The target was the signal recognition particle 19 kDa protein from Thermoprotei.

Target sequence: MRNTQQRKIIIWPVYFDSRYPRKGGRRAPLSFSVENPSLDLIAKAARASGLKIIIDENSKHPKTWFDSKGRIIVYTDLKKSEVIKRIGRELRNICRKERKK

Starting antibody Fv, numbered sequentially along each chain: VH: DVQLQESGPSLVKPSQTLSLTCSVTGDSIRGKQWSWIRKFPGNRLEYMGYVSSKGNTFYNPSLKSRISITRDTSKNQYYLDLNSVTTEDTATYYCANGNGYYWGQGTLVTVSA VL: DIVLTQSPATLSVTPGNSVSLSCRASQSVYDILHWYQQKSHESPRLLIKFATTLGSGIPSRFSGSGSGTDFTLSINSVETEDFGMYFCQQLLTLLDTFGGGTKLEIK

Structure prediction before any mutation:
Amino acid sequence: MRNTQQRKIIIWPVYFDSRYPRKGGRRAPLSFSVENPSLDLIAKAARASGLKIIIDENSKHPKTWFDSKGRIIVYTDLKKSEVIKRIGRELRNICRKERKK
Amino acid sequence: DVQLQESGPSLVKPSQTLSLTCSVTGDSIRGKQWSWIRKFPGNRLEYMGYVSSKGNTFYNPSLKSRISITRDTSKNQYYLDLNSVTTEDTATYYCANGNGYYWGQGTLVTVSA
Amino acid sequence: DIVLTQSPATLSVTPGNSVSLSCRASQSVYDILHWYQQKSHESPRLLIKFATTLGSGIPSRFSGSGSGTDFTLSINSVETEDFGMYFCQQLLTLLDTFGGGTKLEIK
């Protein structure tokens, strides 16, 4: 059986950015947030949680300018709040391991 | 600790349906994604597809709608059906969790007359 | 599809020596790439997750490096239990793909 109607959930890096209050775009609790998370870090956390994704880069300058930051598209039938929670949990795990180095 | 175990027949005749079961222990399959992968003779690995948290699926286009992945959350199992098999479907079949951290031990399925 | 090309196909090594295995992607996969070891008649064993992070319980003689399109698995001072097949896997897209493998064998 083939199912081509999987839901698409848009996830922006700002959702997990501890520099911003919720009014400023953050959607995850601070305990699941990091400072200025990159798009590839968010993608990594999503894959670590087992979620299937596509990266949607909106970069104007591929050489390091990332003012627009891009987004990921999560293909899931989970609710968006659950997706954010799962990504945030994995972000915290990644950051703990990087601090130990 | 999550453990996965494949089960099913080791021999299937051409044109028949190959049917396998993955039994999961140590975690619930509810709310998570679960994959099937196969390894051909000659060591080529092929991702076959996954079943998502509510039963929706994604299949490798190379399997041309021959594939079906389903689940039964009450048994904590998910399943592979591959229709109209040929000898080229002879492979070791693995189940795995969505992030690739846990794999079953694999089951060799031979397609032969 | 993202094609992963592993080289060499076979690598003969004397135990105690160090080796490096290559995985190249046809387009950037960032660091969303795993390395697996598979010995005869066993399931794949996760060695390195996300290009550089050591899997749980994996000896420190294994390490991974690279990002984008060019990735390396290194084994420092190969031991006899390390012989077998090694695969890379990209997990960036909806369709995961695997490299063709490198067979590590005793010289």

Every structure and every change in binding described here was a computational prediction, not a measurement.

The first design changed L to P at light-chain position 94, in CDR-L3. The leucine lay against target K52, I53, I54 and Y75, and its backbone hydrogen-bonded to K52. The mutation was strongly disfavored by the calculation, and the starting antibody remained the parent. The complex could not be modelled reliably, leaving the cause uncertain.

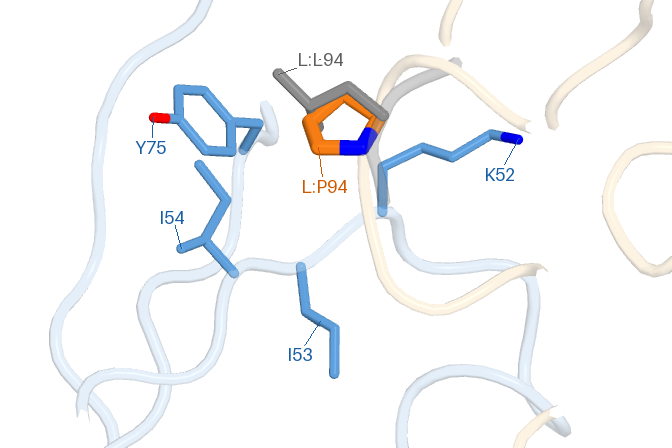
Light-chain L to P at position 94 beside target K52, I53, I54 and Y75, with the old side chain gray, the new one orange and target residues blue. In every panel, a dashed line is a polar contact in that particular model; the discussion ignores those that don't recur across predictions.

In CDR-L1, light-chain D31, which formed a salt bridge with target K44, was changed to S. Predicted binding was greatly improved, and this design became the parent. The serine gave up the salt bridge but hydrogen-bonded to target D40 through both backbone and side chain. A small hydroxyl group probably suited this spot better than a carboxylate, which D40 would repel.

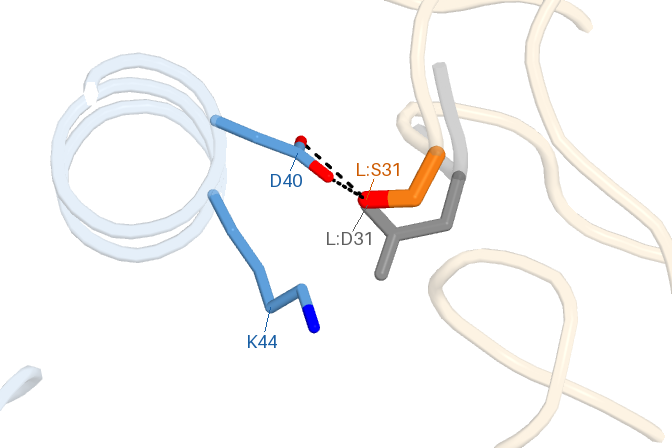
Light-chain D to S at position 31, with target D40 and K44.

That serine, with its bonds to target D40, was next replaced: S to N at light-chain position 31. The design ranked far worse, so serine stayed. Asparagine made little contact with D40 or K44, and light-chain L94 lost its backbone bond to target K52. Removing the negative charge was apparently insufficient, and the side chain may also have needed to be small.

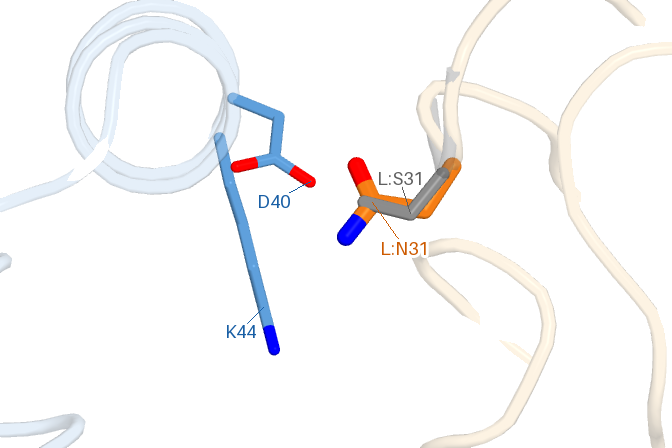
Light-chain S to N at position 31, with target D40 and K44.

Light-chain L91, in CDR-L3, rested against target R47 and hydrogen-bonded to it through the backbone. Changing L to M was predicted to be neutral, and the parent was kept. Methionine preserved both interactions, as might be expected of a similarly sized nonpolar residue.

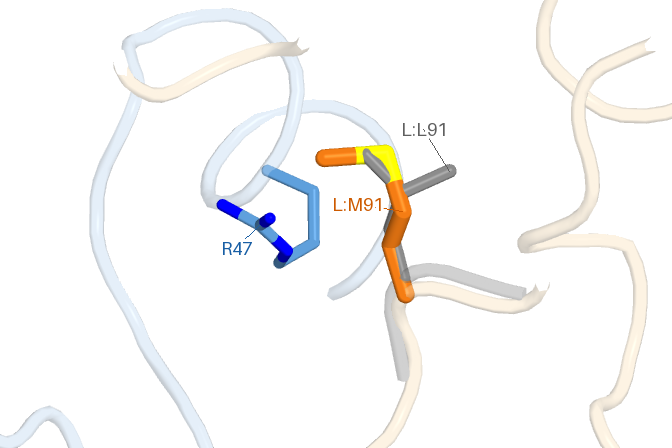
Light-chain L to M at position 91, with target R47.

In CDR-H3, N was changed to R at heavy-chain position 99, where the asparagine touched target A48 and hydrogen-bonded to its backbone. The calculation strongly disfavored this mutation, and it was dropped. No dependable binding arrangement emerged. A long cation may have fitted poorly against a target helix already bearing K44 and R47.

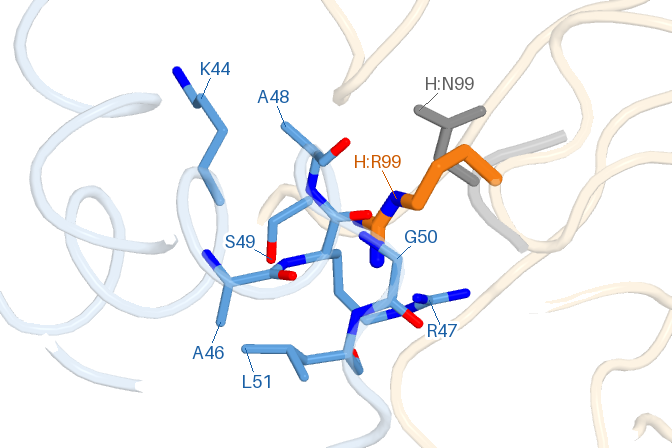
Heavy-chain N to R at position 99, overlaid on the parent's pose, with target K44 and A46 through L51.

L to P at light-chain position 94 was then tried in the parent carrying light-chain S31. Here the leucine contacted target K52 and Y75, with its backbone bonded to K52. Predicted binding was essentially unchanged, and leucine was retained. Proline kept the backbone bond and leaned against target I54. The contacts did not explain the contrast with the first design, but a mutation's predicted effect could evidently depend on its background.

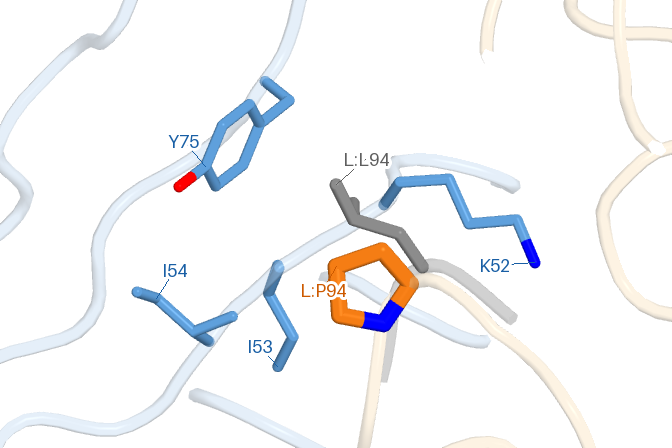
Light-chain L to P at position 94, with target K52, I53, I54 and Y75.

Light-chain I32, in CDR-L1, sat against A43, K44 and R47 of a target helix. The mutation I to D was predicted to be highly deleterious and was discarded. The model gave no trustworthy complex. Despite the positive charges nearby, this position probably needed nonpolar contact with the alanine and the hydrocarbon stems of the basic residues.

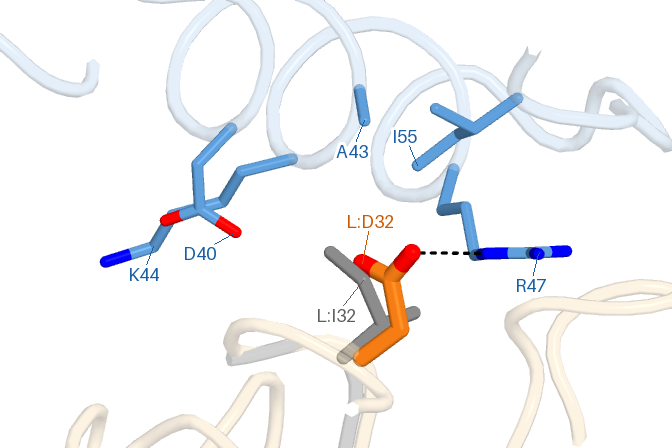
Light-chain I to D at position 32, with target D40, A43, K44, R47 and I55.

Another design changed L to E at light-chain position 91, replacing the leucine beside target R47. It ranked far worse, and the parent stood. Glutamate kept the original contacts and added a salt bridge to R47, but hydrogen bonds from heavy-chain G31 to target R86 and heavy-chain Y47 to target K52 disappeared. Since methionine was tolerated, the cost of burying a charge may have outweighed the new ion pair.

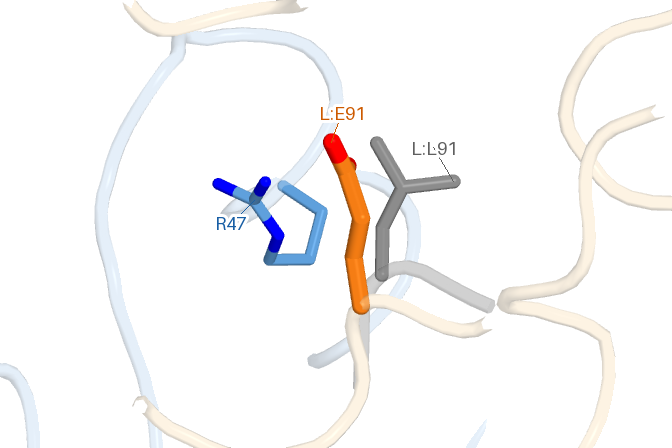
Light-chain L to E at position 91, with target R47.

I to F at light-chain position 32 altered the residue lying across target A43, K44 and R47. Predicted binding was sharply reduced, so isoleucine remained. The ring reached further, to target I53 and I55, but light-chain S31 lost its backbone bond to target D40 and light-chain Y30 no longer lay against that residue. The extra bulk probably displaced the loop, suggesting that size mattered here as well as hydrophobicity.

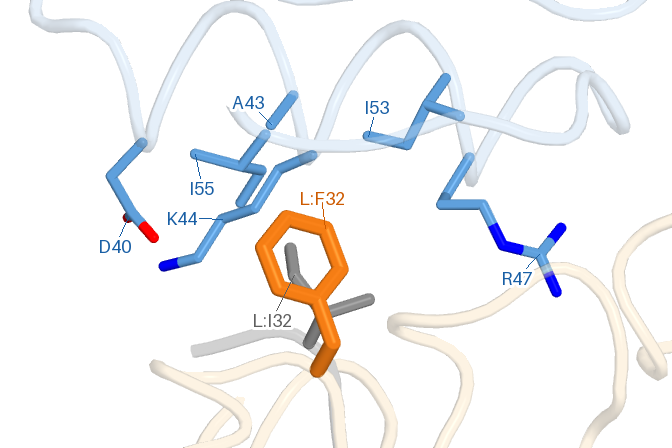
Light-chain I to F at position 32, with target D40, A43, K44, R47, I53 and I55.

In CDR-H2, heavy-chain Y50 touched target Q6 and K52 and hydrogen-bonded to Q6. With Y changed to L, the design ranked about level with the parent and was not adopted. Leucine kept only the K52 contact, while neighboring residues exchanged partners. The tyrosine's bond to Q6 therefore seemed dispensable.

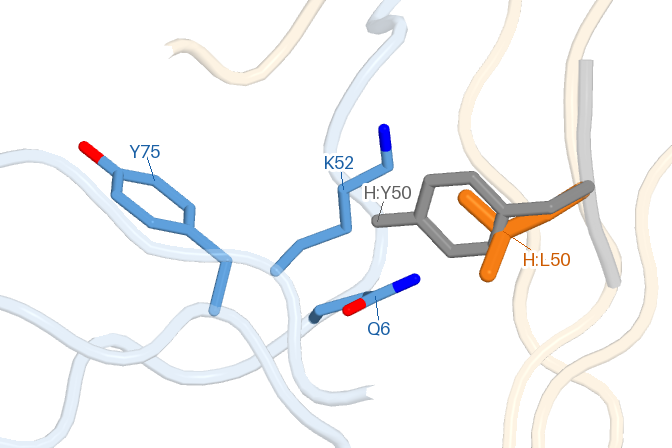
Heavy-chain Y to L at position 50, with target Q6, K52 and Y75.

The next mutation was L to Y at light-chain position 94, where leucine met target K52 and Y75. It was disfavored by the calculation and set aside. Tyrosine added contact with target I54 but lost the backbone hydrogen bond to K52. Proline had preserved that bond in the same parent, so it may have mattered more than additional side-chain contact.

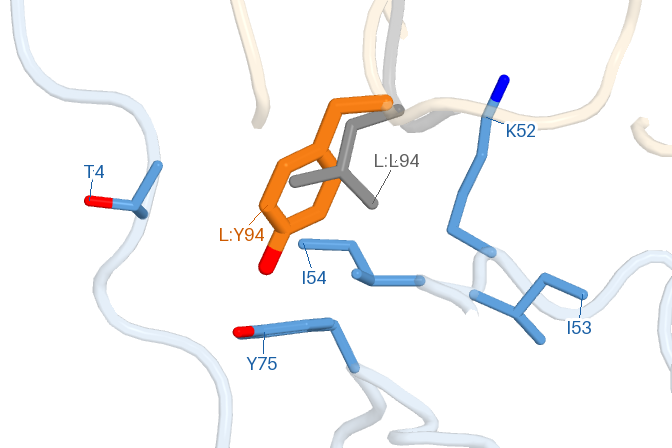
Light-chain L to Y at position 94, with target T4, K52, I53, I54 and Y75.

Heavy-chain N56, in CDR-H2, touched target Q6 and hydrogen-bonded to target D77. Changing N to S was predicted to be beneficial, and this design became the parent. Serine bonded to D77 through both backbone and side chain, and the backbone of heavy-chain G55 joined in, although heavy-chain S52 lost its bond. The shorter residue probably let the loop close more snugly around the carboxylate.

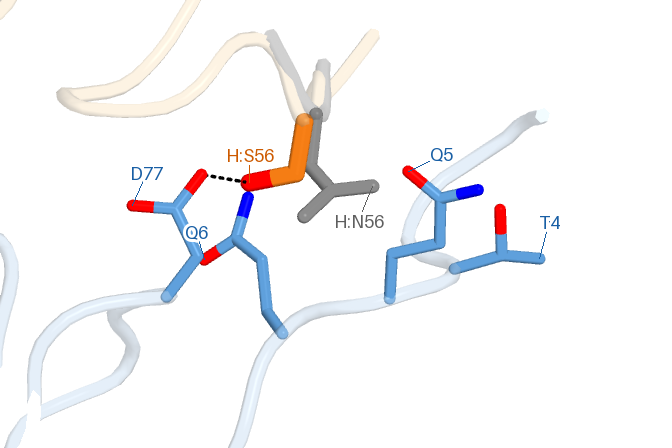
Heavy-chain N to S at position 56, with target T4, Q5, Q6 and D77.

In the same loop, K was changed to E at heavy-chain position 54. The lysine lay against target D77 and bonded to it through the backbone. Predicted binding was reduced, and the mutation was not kept. Both contacts survived, so repulsion between the glutamate and D77 was a plausible cause.

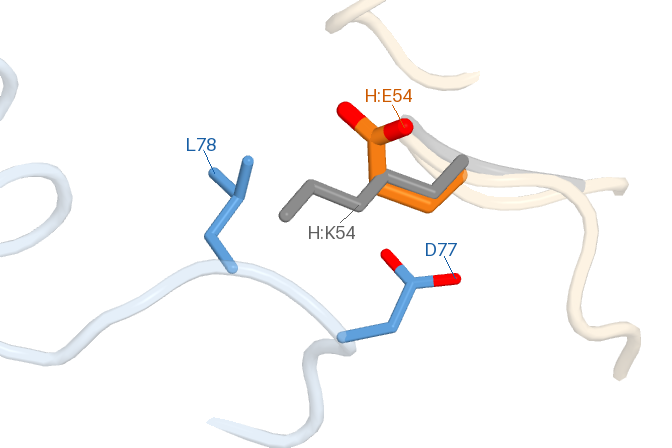
Heavy-chain K to E at position 54, with target D77 and L78.

K to F at heavy-chain position 54 replaced the same neighbor of target D77. The calculation showed no clear preference, and lysine stayed. Phenylalanine retained the D77 contacts and also touched target L78. A positive charge thus appeared unnecessary here, even though a negative one was unwelcome.

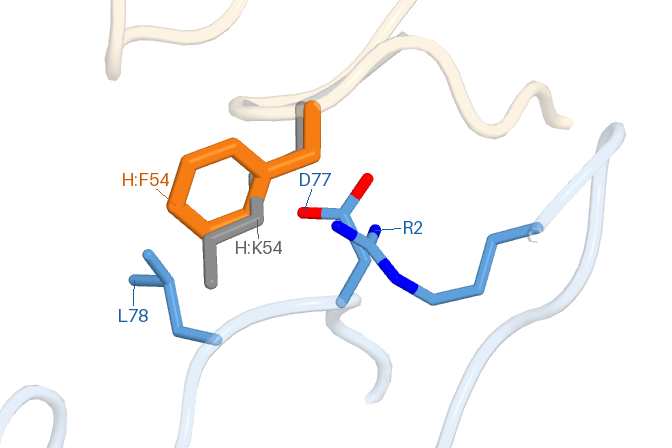
Heavy-chain K to F at position 54, with target R2, D77 and L78.

In CDR-H1, heavy-chain Q33, which lay against target G50, was changed to Y. This design ranked worse, leaving the parent in place. Tyrosine added contacts with target L51 and K52 and hydrogen bonds to T76 and the backbone of Y75, while heavy-chain S56 lost some contact with target D77. The ring may have disturbed the neighboring loop, though the contacts gave no clear explanation.

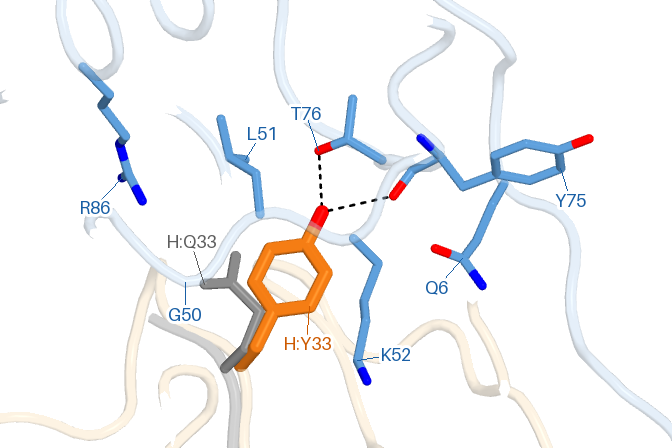
Heavy-chain Q to Y at position 33, with target Q6, G50, L51, K52, Y75, T76 and R86.

The best design combined D to S at light-chain position 31 with N to S at heavy-chain position 56. It ranked far better than the starting antibody, and its interface was modelled with confidence.

Its sequence was: VH: DVQLQESGPSLVKPSQTLSLTCSVTGDSIRGKQWSWIRKFPGNRLEYMGYVSSKGSTFYNPSLKSRISITRDTSKNQYYLDLNSVTTEDTATYYCANGNGYYWGQGTLVTVSA VL: DIVLTQSPATLSVTPGNSVSLSCRASQSVYSILHWYQQKSHESPRLLIKFATTLGSGIPSRFSGSGSGTDFTLSINSVETEDFGMYFCQQLLTLLDTFGGGTKLEIK

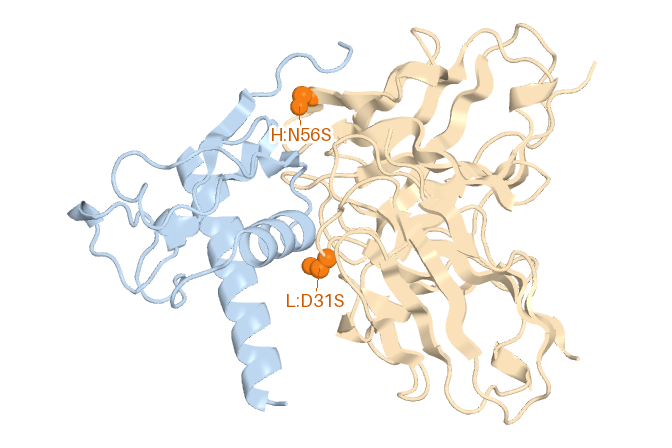
The final complex, with the target pale blue, the antibody pale orange and the mutated side chains as orange spheres.

Overall, the predictions favored serine at light-chain 31 and heavy-chain 56, where backbone and hydroxyl together engaged target D40 and D77, respectively. Against the target helix bearing A43, K44 and R47, they favored medium-sized nonpolar residues: I at light-chain 32 and L or M at light-chain 91. They also supported keeping heavy-chain N99 against target A48, and a residue at light-chain 94 that preserved the backbone bond to target K52. Heavy-chain 50 and 54 were more permissive, accepting L and F, respectively.

The calculation disfavored acidic residues at light-chain 31, 32 and 91 and heavy-chain 54, even where a salt bridge formed. It also disfavored arginine at heavy-chain 99 and aromatic rings at light-chain 32 and 94 and heavy-chain 33. On this surface, compact side chains that preserved backbone hydrogen bonds were generally predicted to serve better than larger ones that made additional contacts.